Q: What is the target, and where is the site?

A: It is a uS10 domain-containing protein of the small ribosomal subunit from a Thermoprotei archaeon, possibly just one domain. The site is mainly a helix and a neighboring loop. All structures and outcomes here are computed, with no experimental support.

Q: The target sequence is: MIVIRIQSTVYEDMYTLCSEIADMCKKLGINVKGPIYLPTKVLVLKYRRRKKLKVYRCKMFIECNESEFRRLLKTIEIPKTIRMEITVTRASHRESTH

The starting nanobody, numbered sequentially, is: QVQLVESGGGLVQAGGSLRLSCAASGSTSSINTMGWYRQAPGKQRDFLAVIRSSGSAYYADSVKGRFTISRDNAKNTAYLQMNSLKVEDTAVYYCAARLRFRLSKKYWGQGTQVTVSS

Computed backbone of the complex, before any changes:
């Protein structure tokens, strides 16, 4: 099982990518939990105008291995504002029984 | 490719309502999402709402509860129902679309003017 963390300074970019991944997984019969939208991170820049930068975040739990997931990602032209982190977990990879 | 044409803009009094339409043509079977943005003079283009073909939608906080995005997949048309309009909603409203698997590029309409008078 993998956990993916997706973040962007542009909310729609994060939303659209998370939704596309979820839809692709459903079409392939891959179990997915999420998207889970995390609290927005606010960074305060110590510049003249003291601008705030919002970072929108989501995570998803996907019942596949990292190489399978990276093959799925290769089919998507991802927005440049996206940062993604992929973590492989040894926790139970099946929430079957629903 | 995809072409988008907005309509339904105009002059409306504060507190009033307006419905925008965005008709898509071209490679419309490849559309993943359709959305609405607006741009007031001298400001950046602001995100308002996005809708998937499934009907799932997301809204910017500034318009949540006042605006409703909807979509007719058979007509390849997205709508923006705008209620309780404020003078601050005065802007050029743009339709946007993203294609499946090509999420890095947005296709834009030419925009429609919405003017809210007090």
């Amino acid at each position: 099982m993998i956990v993916i963390r997706i973040q962007s300074t542009v909310y729609e970019d994060m939303y659209t990518l998370c939704s596309e991944i979820a839809d692709m997984c459903k079409k392939l019969g891959i179990n997915v939990k999420g998207p889970i939208y995390l609290p927005t991170k606010v960074l305060v820049l110590k510049y003249r105008r003291r601008k705030k930068l919002k970072v929108y975040r989501c995570k998803m739990f996907i019942e596949c291995n990292e190489s399978e997931f990276r093959r799925l990602l290769k089919t998507i032209e991802i927005p440049k504002t996206i940062r993604m982190e992929i973590t492989v977990t040894r926790a139970s990879h099946r929430e079957s029984t629903h | 490719q995809v072409q988008l044409v907005e309509s339904g803009g105009g002059l409306v009094q504060a507190g009033g309502s307006l419905r925008l339409s965005c008709a898509a043509s071209g490679s419309t079977s490849s559309i993943n999402t359709m959305g609405w943005y607006r741009q007031a003079p001298g400001k950046q283009r602001d995100f308002l709402a996005v809708i998937r073909s499934s009907g799932s939608a997301y809204y910017a906080d500034s318009v949540k509860g006042r605006f409703t995005i909807s979509r007719d997949n058979a007509k390849n048309t997205a709508y923006l129902q705008m209620n309780s309009l404020k003078v601050e909603d005065t802007a050029v409203y743009y339709c946007a679309a993203r294609l499946r698997f090509r999420l890095s590029k947005k296709y834009w309409g030419q925009g429609t003017q919405v003017t809210v008078s007090s």

How do they meet?

A: The binder's CDR1, CDR2 and framework face the target helix from Y11 to D23. Its CDR3 touches that helix too, and forms backbone hydrogen bonds with target loop residue E77.

Q: The first trial makes two binder substitutions: Y to V at position 58 and S to A at position 104. What happens?

A: Predicted affinity is higher, and this becomes the parent sequence. In CDR2, V58 keeps the tyrosine's contact with target Y11 and adds Y15, plausibly suiting these aromatic rings. In CDR3, A104 retains serine's packing and backbone bond with target E77.

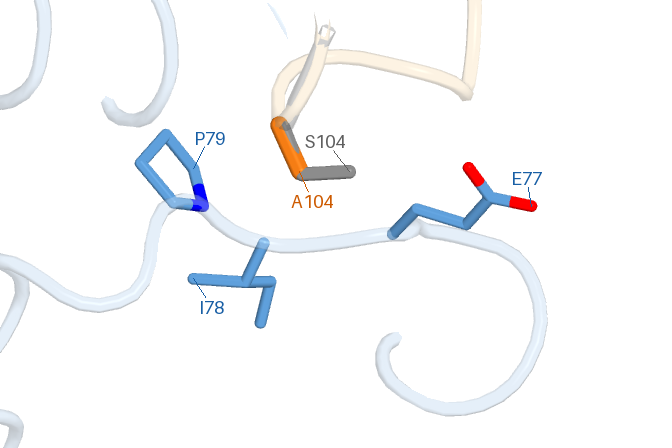
S to A at position 104 beside target E77, I78 and P79, with the old side chain gray, the new orange and the target blue. In every panel, a dashed line is a polar contact in that particular model; the text follows the consensus of the predictions, so the two can differ.

Q: What about N to P at position 32, with A to P at position 104?

A: Computed binding goes down sharply, and no reliable pose emerges. In CDR1, N32 hydrogen-bonds to target E20, which proline's side chain cannot do. Proline also lacks a backbone NH, which may disrupt pairing with target E77.

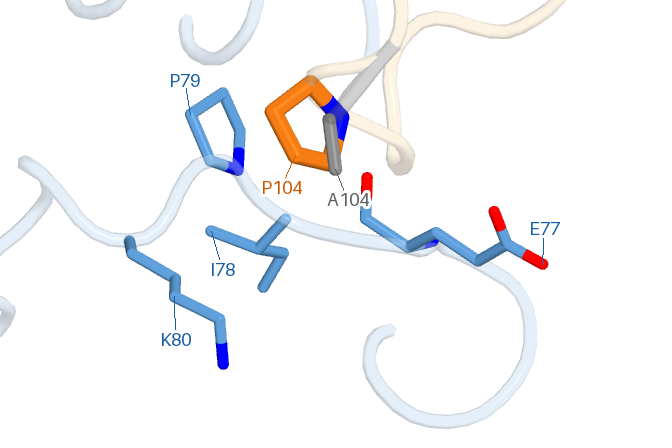
A to P at position 104, overlaid on the parent's pose, near target E77, I78 and P79.

Q: And R to Q at position 52, with L to F at position 103?

A: The pair is predicted to destabilize the complex greatly, leaving the pose uncertain. Glutamine cannot reproduce R52's salt bridge with target D23. L103 nestles among target T16, L17, E20, I76 and P79, where phenylalanine may be too bulky.

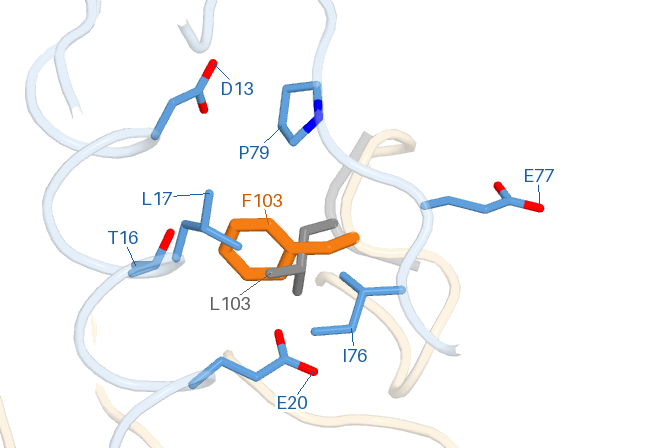
L to F at position 103 among target T16, L17, E20, I76 and P79.

Q: L to D at position 99, with F to G at position 101?

A: Predicted affinity is lower. Neither residue at 99 touches the target steadily, though aspartate brings negative charge toward an acidic site. G101 gives up phenylalanine's packing on target E20 and M24, keeps the backbone bond to E77 and adds one to E20.

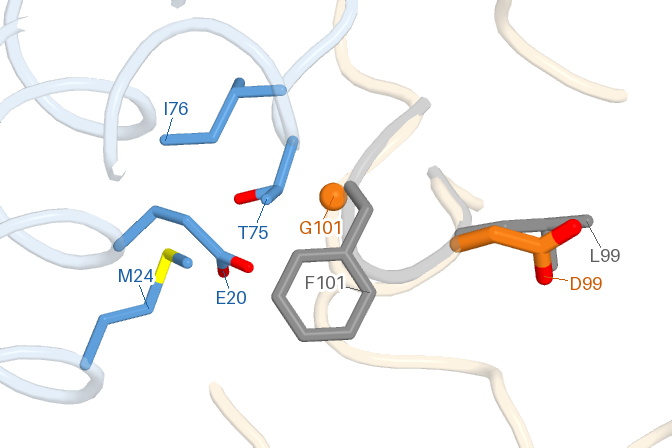
F to G at position 101 and L to D at position 99, with target E20, M24 and I76.

Q: How do R to G at position 52 and R to Q at position 98 fare?

A: Computed binding drops steeply. G52 loses the bridge to target D23 and the packing on Y15 and S19. Q98 trades a salt bridge with target D13 for hydrogen bonds to D13 and T16. Removing positive charge may be costly against this acidic helix.

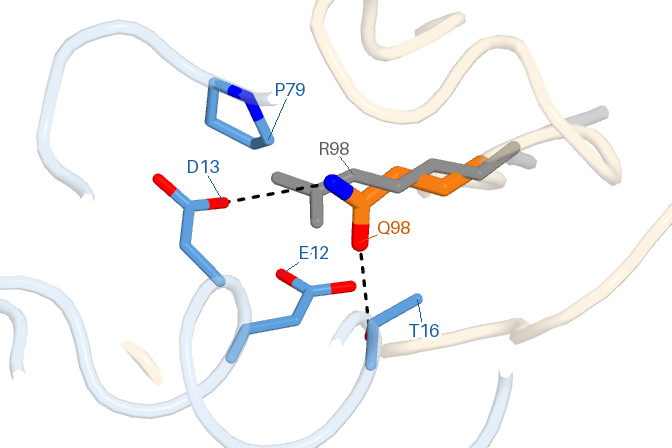
R to Q at position 98 near target E12, D13 and T16.

Q: Suppose R to L at position 52 accompanies F to G at position 101.

A: This is predicted to stabilize the complex, and both substitutions enter the parent sequence. L52 still packs on target Y15 and S19, so the lost D23 bridge appears dispensable. G101 again bonds to target E20 and E77 through its backbone. Its companion substitution evidently matters, but glycine's own contribution is not isolated.

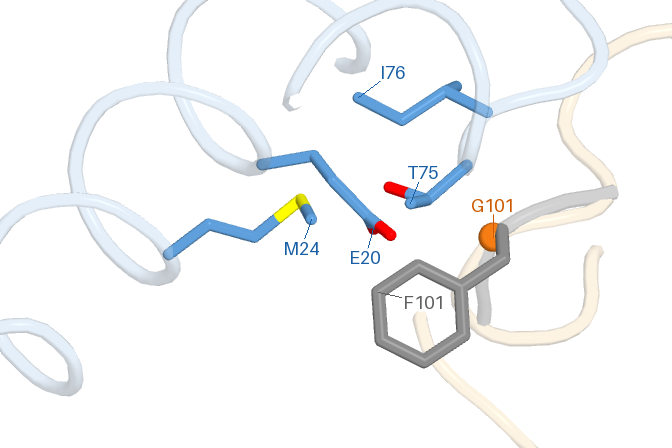
F to G at position 101 beside target E20, M24 and I76.

Q: Next, T to V at position 33 and L to H at position 99?

A: Computed binding goes up, and both are carried forward. V33 packs on target T16 as threonine does, with a methyl replacing the hydroxyl, while H99 only grazes target E20. Binder R100 gains a bridge to target D23, which may help, although binder K106 loses its bridge to E12 and some CDR2 packing disappears.

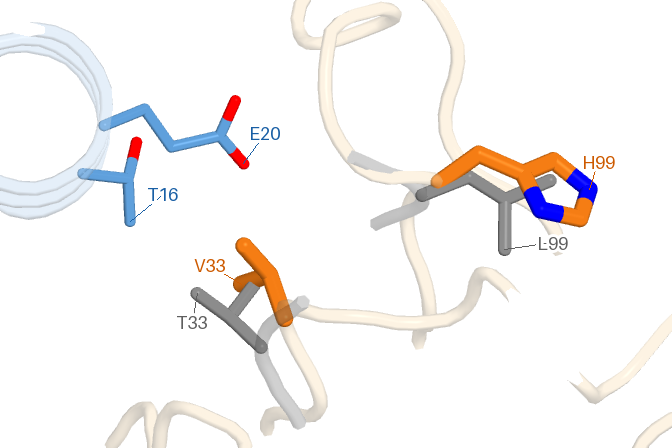
T to V at position 33 and L to H at position 99, near target T16 and E20.

Q: What follows from R to K at position 100 and L to G at position 103?

A: Predicted affinity is far lower, without a dependable pose. Lysine keeps the charge that pairs with target D23, but glycine removes the whole side chain lying between the target's helix and loop, probably the larger loss.

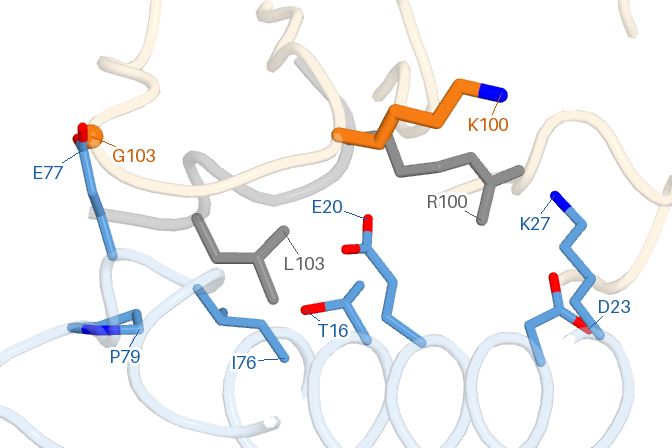
L to G at position 103 and R to K at position 100, overlaid on the parent's pose, with target T16, D23, I76 and P79.

Q: V to L at position 33, with V to N at position 58?

A: Computed binding falls a long way. L33 reaches target E12 as well as T16, and N58 adds a hydrogen bond to target Y11 while still touching Y11 and Y15. These added contacts leave the decline unexplained.

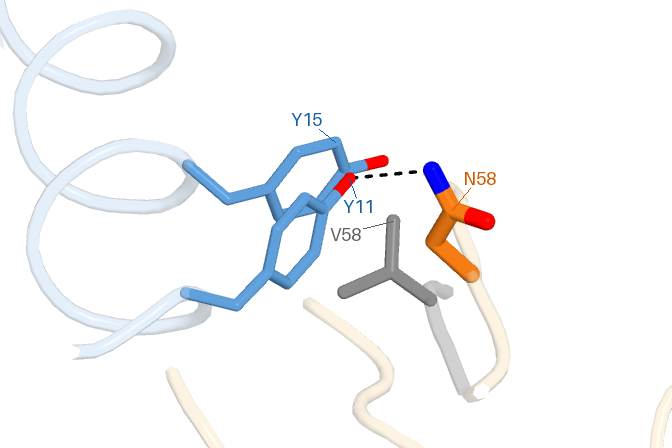
V to N at position 58 against target Y11 and Y15.

Q: And G to F at position 101, with L to R at position 103?

A: Together they are predicted to destabilize the complex severely. F101 packs on target E20, M24 and I76, but R103 loses leucine's packing, keeping only a backbone bond to target E77. The binder's bridges to target D13 and D23 also vanish, though R98 finds E20. Earlier parents accommodate F101, so arginine seems the likelier cause.

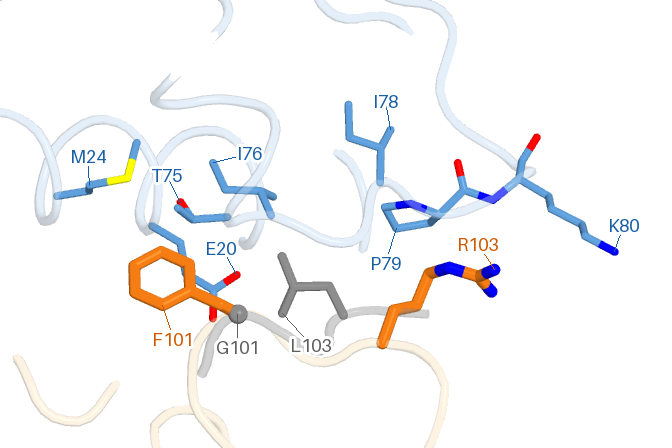
G to F at position 101 and L to R at position 103, with target E20, M24, I76 and P79.

Q: What about R to K at position 98 and R to V at position 100?

A: Predicted affinity is much lower, and the binder cannot be placed reliably. The parent's arginines bridge to target D13 and D23. Valine has no charge, and the shorter lysine may not match arginine's geometry.

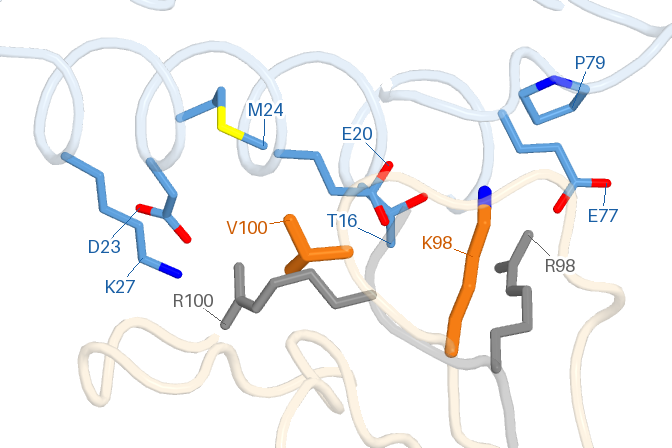
R to K at position 98 and R to V at position 100, near target T16, E20, D23 and K27.

Q: Y to N at position 59, with L to I at position 103?

A: Computed binding goes down markedly. Either residue at 59 just brushes target Y11, and I103 keeps leucine's partners. Binder R100 loses target D23, and binder L52 shifts from Y15 to S19. Isoleucine's branching may alter the fit, but the contacts don't settle it.

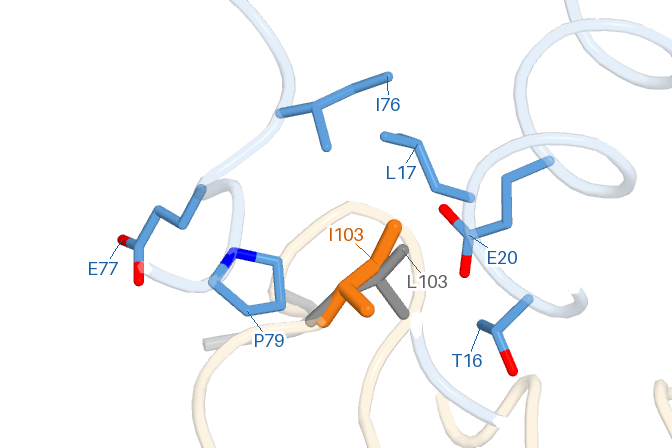
L to I at position 103 among target T16, L17, E20, I76 and P79.

Q: How about A to D at position 57 and G to D at position 101?

A: The prediction is a strongly destabilized complex. D57 gains a backbone bond to target Y15, which alanine scarcely touches. D101 loses glycine's bond to target E20 and puts a like charge nearby, suggesting repulsion. Binder R100 switches from target D23 to E20.

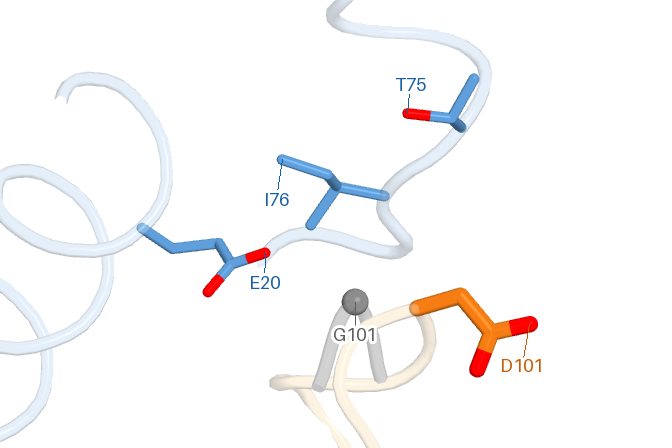
G to D at position 101 near target E20, T75 and I76.

Q: G to Y at position 101, with R to S at position 102?

A: Predicted affinity is far lower. Y101 keeps the backbone bond to target E77 but loses that to E20. S102 hydrogen-bonds to E77 in place of arginine's packing, removing a positive charge beside this acid. Either could be responsible.

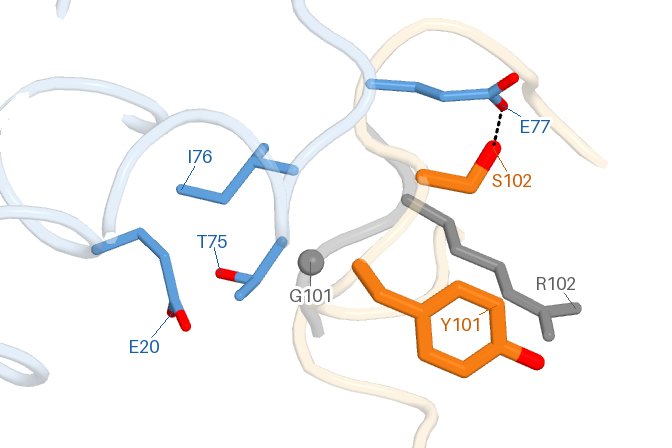
G to Y at position 101 and R to S at position 102, with target E20, I76 and E77.

Q: And R to H at position 100, with A to P at position 104?

A: Computed binding plunges, with no trustworthy pose. Mostly neutral histidine is a poor stand-in for arginine at target D23, and proline may again disturb backbone pairing with target E77.

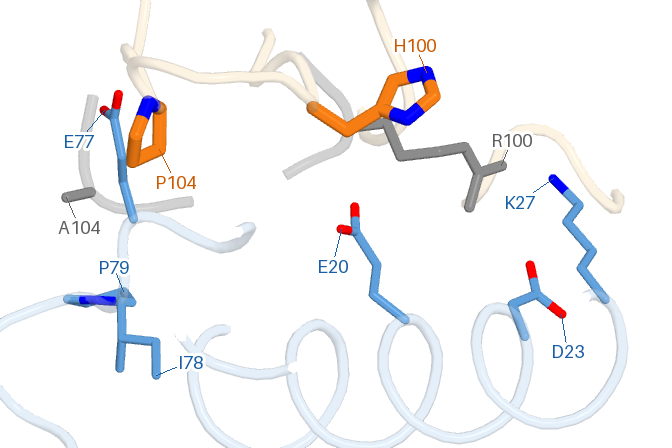
R to H at position 100 and A to P at position 104, overlaid on the parent's pose, near target D23, K27 and E77.

Q: V to I at position 58, with L to N at position 103?

A: These are predicted to destabilize the complex greatly, and the pose is unresolved. Isoleucine only modestly enlarges the side chain facing target Y11 and Y15. Polar asparagine seems more disruptive, replacing leucine against hydrophobic target L17, I76 and P79.

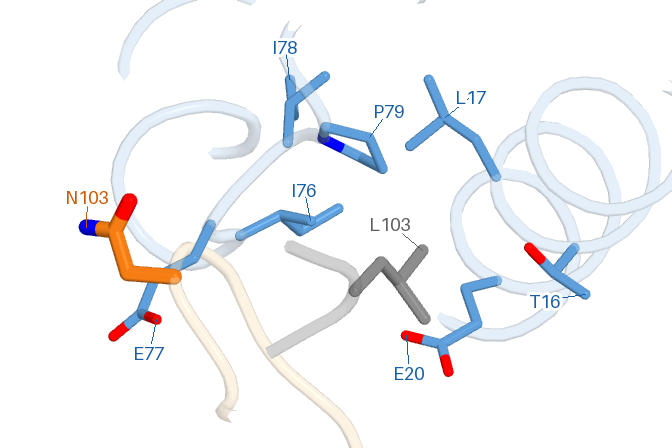
L to N at position 103, overlaid on the parent's pose, among target L17, I76 and P79.

Q: Which design comes out best?

A: The parent sequence from trial 7, carrying V33, L52, V58, H99, G101 and A104. Its predicted affinity is far higher than at the start, and its modelled interface is confident.

Its sequence is: QVQLVESGGGLVQAGGSLRLSCAASGSTSSINVMGWYRQAPGKQRDFLAVILSSGSAVYADSVKGRFTISRDNAKNTAYLQMNSLKVEDTAVYYCAARHRGRLAKKYWGQGTQVTVSS

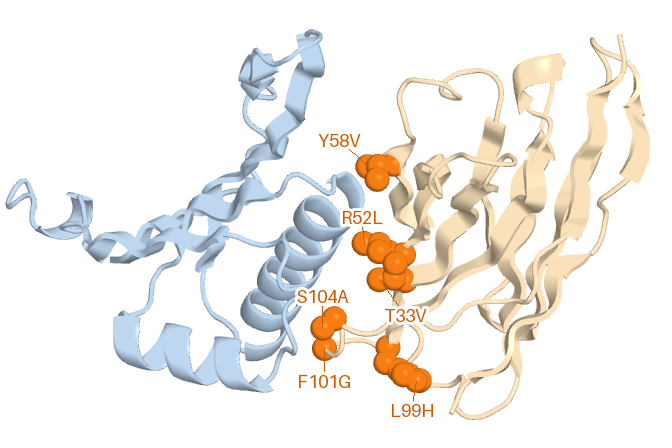
The final complex, with the target pale blue, the binder pale orange and side chains differing from the start as orange spheres.

Q: What does this target want from a binder?

A: The predictions favor leucine at 103 between the target's helix and loop, with binder residues 101, 103 and 104 bonding to the backbone of target E77. They favor arginines at 98, 100 and 102 facing target D13, D23 and E77, and aliphatic side chains at 33, 52 and 58 against target T16, Y15 and Y11. Binder N32 and G101 hydrogen-bond to target E20, and framework Y37 to E12.

They disfavor replacing L103, even conservatively, putting proline at 104, and adding aspartates near this acidic surface. Since substitutions always come in pairs, each single-position preference remains an inference.